Design review of a minibinder against a Vibrionaceae 8-oxo-dGTP diphosphatase

The starting design was an 85-residue minibinder that laid its strands across a helix and nearby loops of an 8-oxo-dGTP diphosphatase from Vibrionaceae. Every structure and every effect on binding described here came from computation, not experiment.

Target sequence: MMSAPILVVAGVLTDGDKILITQRFDNEGGLWEFPGGKVEQGESEPGALVRELWEELGIKVKVGEYLTETLHHYPAKSILLKSYRCELVEGDIALHCHQAKAWITPSESDAYTFSDADKPLVELLKNK

Starting binder sequence: GLPPFSEDELREIVRRALEEGAPEVPADAVPPDAPPYMMDQEVNGERVSVLIAPYLDEDGRPVLRVWVRRADGERVVIDVPLRRQ

Folding the sequences together gives this model.
């Protein structure tokens, strides 16, 4: 049996009808994703998301609505990805961990290649 | 701030964490669900970006975990031990 899945959080940062997506560096595959990361020992899911968005984007967010979760299996590990709506509270986005960002409407997502783990969230957001 | 600490108290905690090896800080109770606090600070002439939140260390003892991004992009994580009465 595979080990327990790794708990990961992702944030859907909105501005009007647009959502923020970010692109990993090419040496990491160059796929688009929603920003986030692993929940560390002792962290709540909203706390981890605030920390991750600060680490990756240099911004402070308020975590809102829980959106969905996806269990995704990779050959060596499984990920439980939990996604939340986020609101920008303070700061200007800086890319500390990604090569690019884009503000898109969900329907524009077809122009981007997403990591497999993020695809169910993309489909959720396209269907509203 | 981050209850029970004011912003000024947090700035001094961070300065000491960076310059004095993170001395233990007396605190009766820090809410374990207190939201992280973000601030910018100047330490020894350098502007740093800081995030602070309550955590438990690997032994289950309460700490303030301090994430620092330095001007050159270096990231440092420091646990500041909390002492309770």
């Amino acid at each position: 049996m595979m080990s327990a899945p790794i708990l990961v959080v992702a944030g859907v940062l909105t501005d009007g009808d647009k959502i923020l997506i970010t692109q990993r560096f090419d040496n990491e595959g160059g796929l688009w994703e929603f920003p986030g990361g692993k929940v560390e020992q002792g962290e709540s899911e909203p706390g981890a998301l605030v920390r991750e968005l600060w680490e990756e984007l240099g911004i402070k967010v308020k975590v809102g609505e829980y959106l969905t979760e996806t269990l995704h299996h990779y050959p060596a590990k499984s990920i439980l990805l939990k996604s939340y709506r986020c609101e920008l509270v303070e700061g200007d986005i800086a890319l500390h961990c990604h090569q690019a960002k884009a503000w898109i409407t969900p329907s524009e997502s077809d122009a981007y290649t997403f990591s497999d783990a993020d695809k169910p969230l993309v489909e959720l957001l396209k269907n509203k | 701030g981050l209850p029970p600490f004011s912003e000024d108290e947090l700035r001094e905690i961070v300065r000491r964490a960076l310059e004095e090896g993170a001395p233990e800080v007396p605190a009766d109770a820090v809410p374990p669900d207190a939201p992280p606090y973000m601030m910018d600070q100047e330490v020894n002439g350098e502007r740093v970006s800081v995030l602070i939140a309550p955590y438990l260390d690997e032994d289950g003892r309460p700490v303030l975990r301090v994430w620092v991004r330095r001007a050159d992009g270096e990231r440092v994580v420091i646990d500041v031990p909390l002492r309770r009465q």

At the centre, binder Leu51 and Trp67 rested against Arg51 and Trp54 of the target helix. Binder Pro36 met target Val50, and binder Met38 lay against target Trp54, Lys60 and Glu90. On one flank, binder Tyr55 hydrogen-bonded to target Glu43. On the other, binder Arg69 and Arg75 hydrogen-bonded to the target backbone at Glu55 and His96, respectively. Each round mutated the best design so far, called the parent.

Round 1 put alanine in place of Leu51 and proline in place of Arg75, and the variant ranked lower. It could not be placed reliably on the target. Alanine would cover less of target Arg51 and Trp54, while proline could distort the fourth strand and lose the bond to target His96, so either may have been responsible.

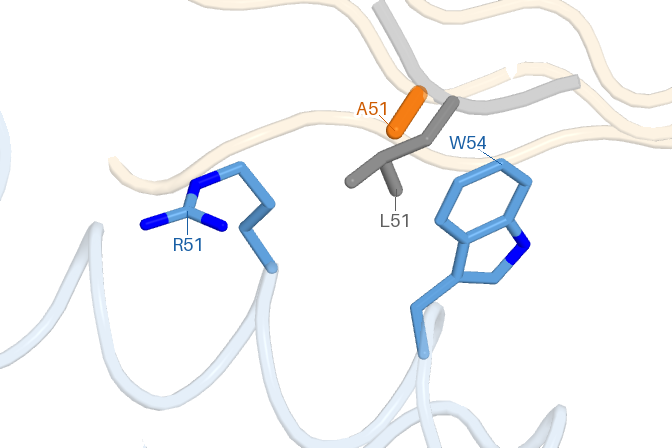
Alanine in place of binder Leu51, with the old side chain gray, the new one orange, and target Arg51 and Trp54 blue. In every panel, a dashed line is a polar contact in that particular model; the discussion ignores those that don't recur across predictions.

Round 2 combined proline in place of Leu51, alanine in place of Pro54 and arginine in place of Trp67. Predicted binding was far weaker, and the binding geometry was uncertain. Both central contacts with target Arg51 and Trp54 had been altered, whereas binder Pro54 had made no lasting contact. Proline lacks the backbone amide hydrogen used in strand pairing, making Pro51 a plausible but unisolated cause.

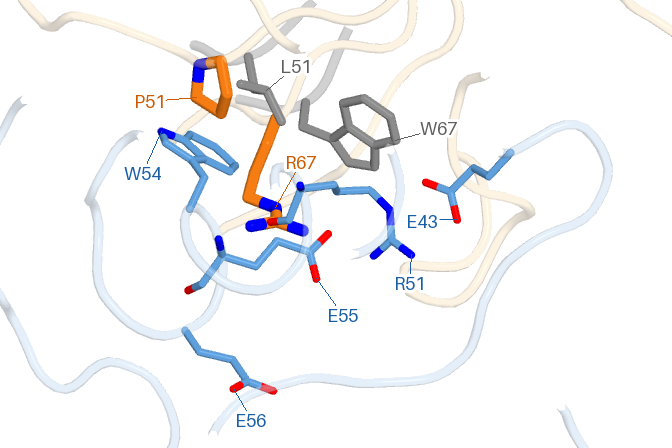
Arginine in place of binder Trp67 and proline in place of Leu51, overlaid on the parent's pose near target Arg51, Trp54 and Glu55.

In round 3, with tyrosine in place of Ala53, predicted affinity decreased. The alanine, on the second strand, had not consistently reached the target, and the variant gave no trustworthy complex, so contacts did not explain the loss.

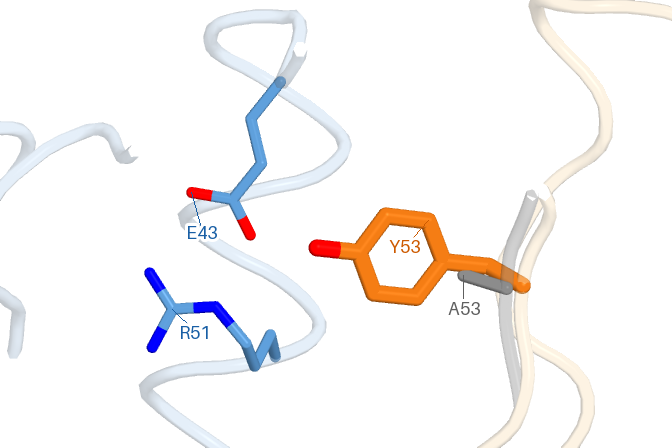
Tyrosine in place of binder Ala53, overlaid on the parent's pose beside target Glu43 and Arg51.

Round 4 introduced isoleucine in place of Ser49 and tryptophan in place of Leu51, and ranked far lower. The serine had only grazed target Trp54, against which the leucine sat. No clear binding arrangement emerged, but enlarging these neighbours on the second strand may have crowded the target helix.

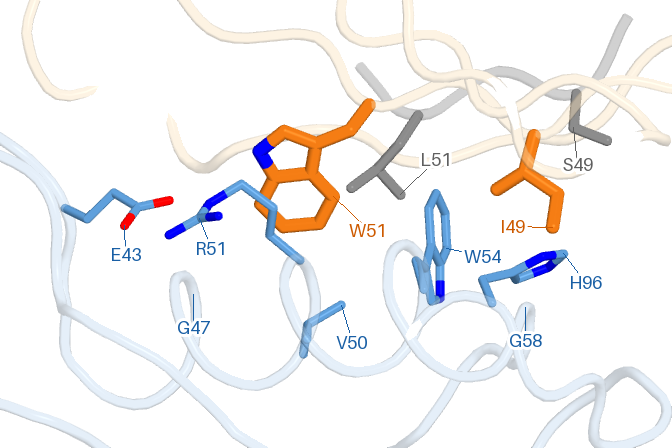
Tryptophan in place of binder Leu51 and isoleucine in place of Ser49, near target Val50, Arg51 and Trp54.

Lysine in place of Arg69, in round 5, weakened predicted binding and left the pose unsettled. The third-strand arginine had touched target Trp54 and His96 while bonding to the backbone of target Glu55. Since lysine kept the charge, arginine's reach and flat, hydrogen-bonding guanidinium group probably mattered.

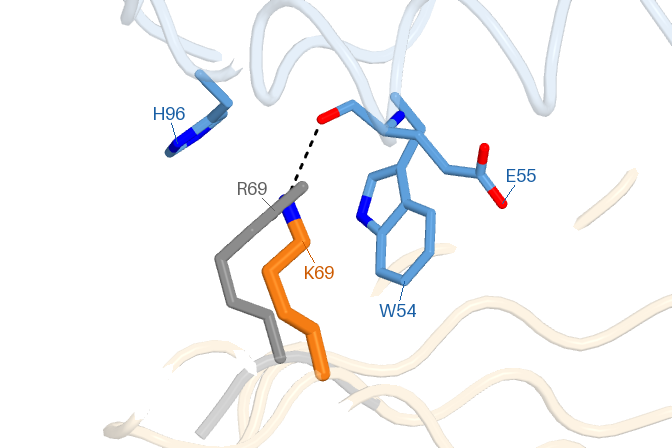
Lysine in place of binder Arg69, with target Trp54, Glu55 and His96.

Round 6 tried aspartate in place of Leu51, and predicted affinity decreased sharply. There was no dependable model of the complex. Although target Arg51 offered an opposite charge, the leucine's position against it and target Trp54 apparently called for a hydrophobic group, and burying a carboxylate is costly.

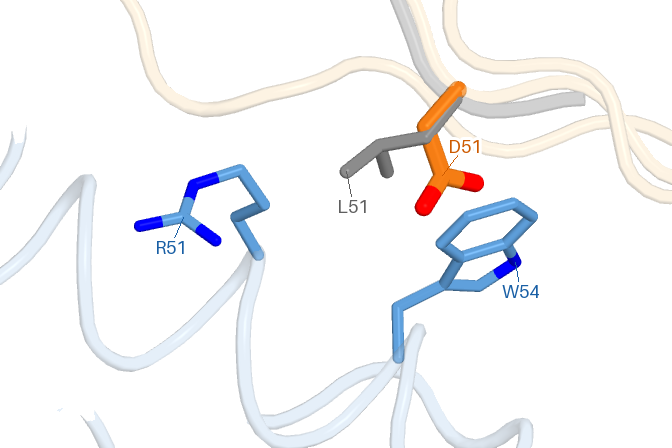
Aspartate in place of binder Leu51, overlaid on the parent's pose against target Arg51 and Trp54.

With asparagine in place of Tyr55, round 7 ranked about level with the parent, which was retained. The shorter side chain lost the hydrogen bond to target Glu43 and only brushed that residue and target Gly42. The tyrosine therefore seemed to bring little net benefit at this loop.

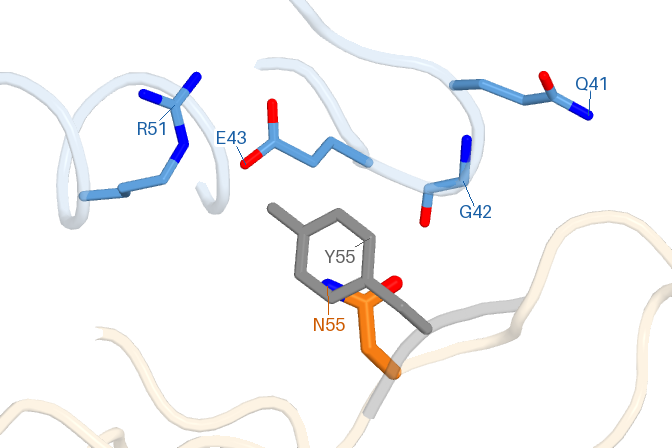
Asparagine in place of binder Tyr55, near target Gln41, Gly42 and Glu43.

Round 8 placed methionine in place of Ser49, and predicted binding was much weaker. The variant's placement was unreliable, but the result suggested that the serine's slight contact with target Trp54 did not mean there was room for a long side chain.

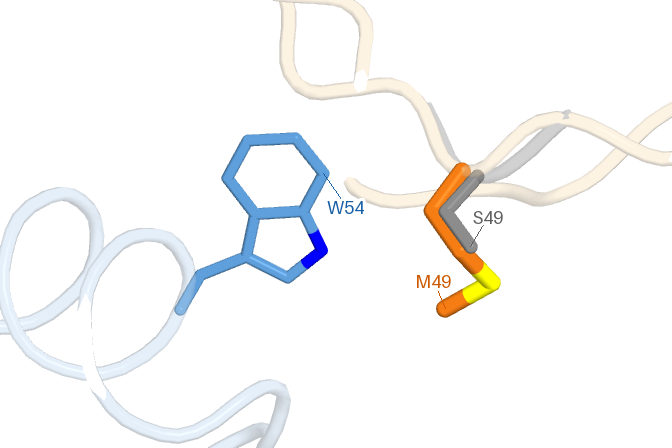
Methionine in place of binder Ser49, beside target Trp54.

Round 9 paired methionine in place of Pro35 with arginine in place of Trp67. The variant ranked far higher and became the parent. Where the loop proline had made no stable contact, Met35 covered target Pro46, Gly47 and Val50, a nonpolar patch suited to a flexible hydrophobic chain. Arg67 still lay against target Arg51 and Trp54 and added salt bridges to target Glu40 and Glu55, which may have offset the like charge of target Arg51.

Elsewhere, binder Pro36 reached target Gly47, binder Tyr55 bonded to target Glu40, and binder Met38 traded target Glu90 for Val50. Neither mutation was tested alone, so the credit could not be divided, though the arginine now looked an unlikely cause of the loss in round 2.

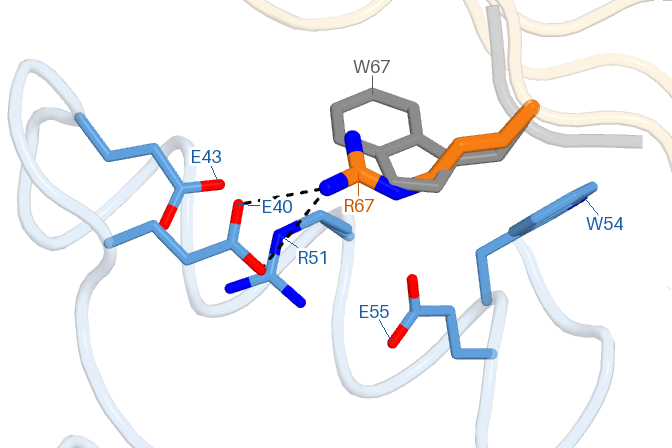
Arginine in place of binder Trp67, with target Glu40, Arg51, Trp54 and Glu55.

Round 10 brought threonine in place of Pro36, threonine in place of Arg69 and tyrosine in place of Arg75. Predicted affinity decreased greatly, with no well-defined complex. In the parent, Pro36 had covered target Gly47 and Val50, Arg69 had bonded to the target backbone at Trp54 and Glu55, and Arg75 had made only glancing contacts. The first two seemed the likelier losses.

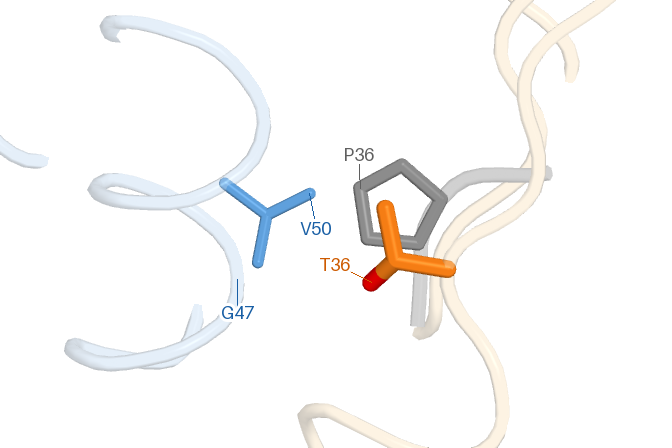
Threonine in place of binder Pro36, next to target Gly47 and Val50.

Round 11 used glutamine in place of Pro26, isoleucine in place of Met38 and valine in place of Tyr55. Predicted binding was stronger, and all three were carried forward. Binder position 26 had no persistent target contact either way. Ile38 kept target Trp54 and Lys60 but lost Val50, and Val55 stayed against target Glu43 while giving up the tyrosine's hydrogen bonds. Binder Ser49 gained a hydrogen bond to target Trp54, and binder Leu56 formed a backbone-to-backbone bond with target Gln41. Valine, compact and well suited to strands, may have let the target loop approach, although its effect was not isolated.

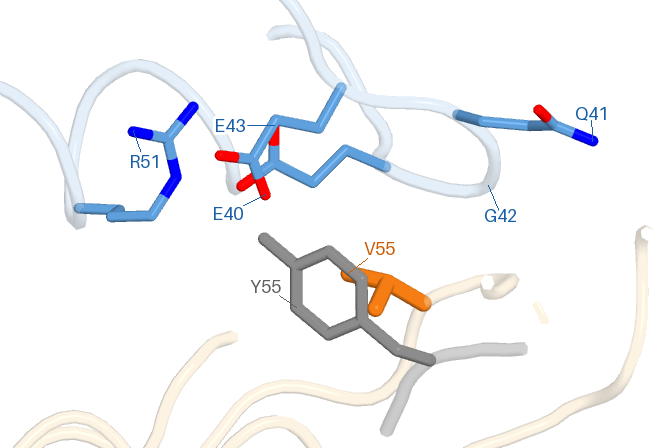
Valine in place of binder Tyr55, near target Glu40, Gln41, Gly42 and Glu43.

In round 12, threonine in place of Asp57 and alanine in place of Arg67 left predicted affinity essentially unchanged, and neither was kept. Thr57 lost a faint contact with target Gln41. Ala67 touched only target Trp54, forfeiting the salt bridges, and binder Leu56 let go of the target loop. Binder Arg75 settled against target Trp54 and Glu55, perhaps compensating, while binder Asp40 came near the like-charged target Glu90. The contacts did not fully explain the tie, but the salt bridges appeared dispensable.

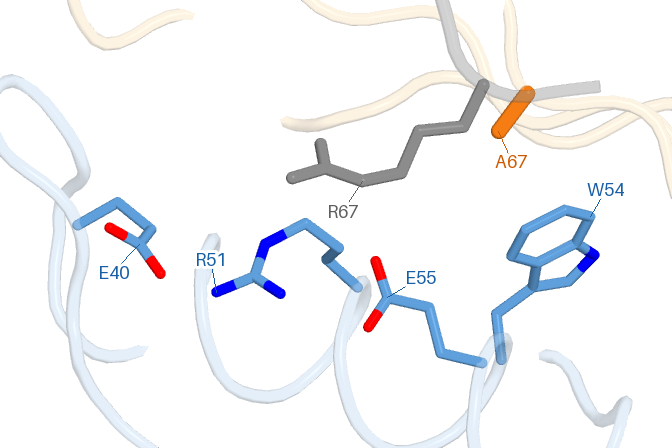
Alanine in place of binder Arg67, with target Glu40, Arg51, Trp54 and Glu55.

Round 13, with valine in place of Ser49, glutamate in place of binder Val50 and glutamate in place of Arg67, ranked far lower. No convincing pose was obtained. Glu67 would face target Glu40 and Glu55, and repulsion could cost more than simply removing salt bridges. However, Val49 could not keep the serine's bond to target Trp54, and Glu50 put a charge where valine had skimmed that same residue, so the cause remained open.

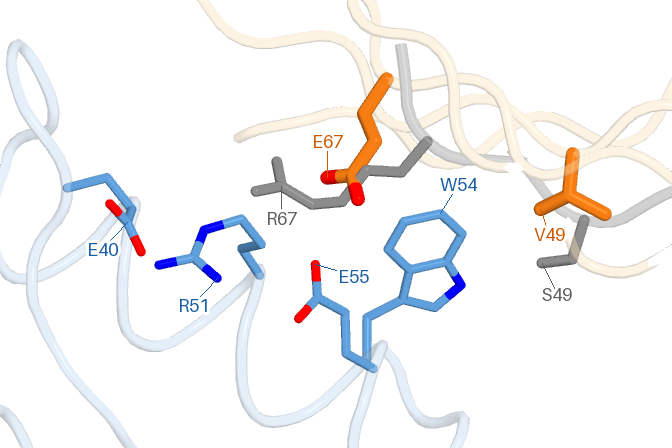
Glutamate in place of binder Arg67 and valine in place of Ser49, with target Glu40, Arg51, Trp54 and Glu55.

Round 14 put methionine back in place of Ile38. Predicted binding was about the same, and the parent kept isoleucine. Methionine touched target Val50 as well as Trp54 and Lys60, while the bond from binder Ser49 to target Trp54 disappeared. This suggested that neither the isoleucine nor that bond had driven the gain in round 11.

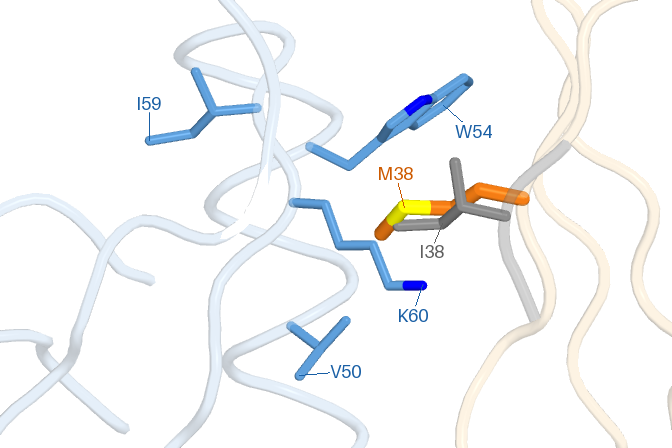
Methionine in place of binder Ile38, among target Val50, Trp54 and Lys60.

Serine in place of Pro36 and phenylalanine in place of Arg69 made up round 15, and predicted affinity decreased steeply. The binder's position was left in doubt. Serine would offer less nonpolar surface to target Gly47 and Val50, and a phenyl ring could not reproduce the arginine's bonds to the target backbone at Trp54 and Glu55. As in round 10, these effects could not be separated.

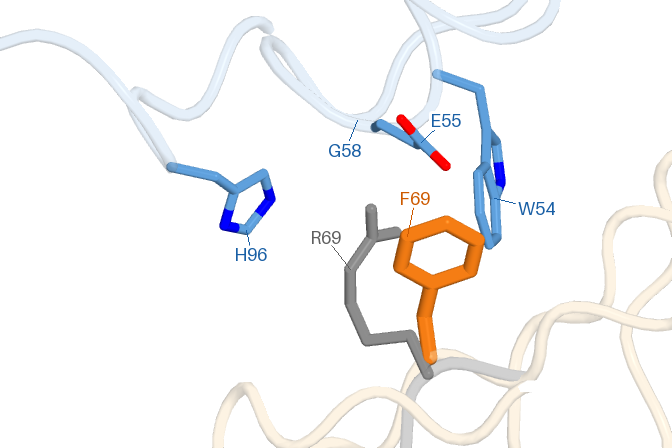
Phenylalanine in place of binder Arg69, overlaid on the parent's pose near target Trp54, Glu55 and His96.

Round 16 tested tyrosine in place of Ala53 on the current parent. It ranked higher and was kept. Unlike the alanine, Tyr53 reached target Glu40, Glu43 and Arg51 and hydrogen-bonded to Glu40, its ring and hydroxyl suiting these long, charged side chains. The same mutation had ranked lower in round 3, when the binder still carried bulky Tyr55 and Trp67 nearby. Replacing those may have made room for it.

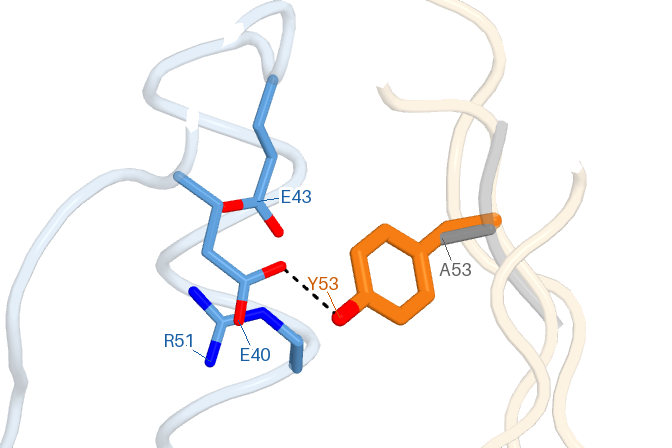
Tyrosine in place of binder Ala53, with target Glu40, Glu43 and Arg51.

The round 16 design was the best overall and ranked far higher than the start, with a confidently predicted interface. It carried the mutations to Gln26, Met35, Ile38, Tyr53, Val55 and Arg67.

Final binder sequence: GLPPFSEDELREIVRRALEEGAPEVQADAVPPDAMPYIMDQEVNGERVSVLIYPVLDEDGRPVLRVRVRRADGERVVIDVPLRRQ

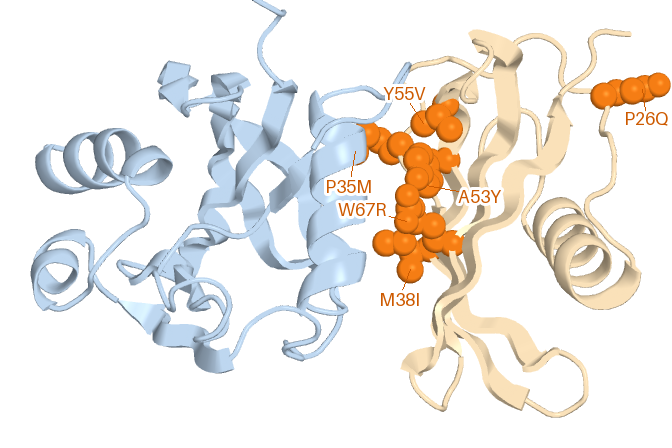
The whole final complex, with the target pale blue, the binder pale orange and the side chains that differ from the start as orange spheres.

The predictions favored a binder that covered the target helix with moderately sized hydrophobic side chains. Binder Leu51 sat against target Arg51 and Trp54, binder Met35 and Pro36 covered the patch around target Gly47 and Val50, and either isoleucine or methionine at binder position 38 served beside target Trp54 and Lys60. At the target's acidic loop, they favored binder Tyr53 alongside a compact Val55, with the backbone of binder Leu56 bonded to target Gln41.

Arginines surrounded this core. Binder Arg65 formed a salt bridge with target Glu40, and binder Arg67 with target Glu40 and Glu55, although alanine was tolerated at 67 in one paired change. Arginine was preferred even to lysine at binder position 69. In the final model it lay against target Trp54, while binder Arg75 supplied the bond to the backbone of target Glu55.

On the binder, the predictions argued against replacing Leu51 or Arg69 and against enlarging Ser49. Less certainly, because the mutations came in groups, they disfavored a small polar residue at 36 and an acid at 67. They also favored retesting a bulky residue once its neighbours had changed, since the predicted value of Tyr53 depended on the design around it.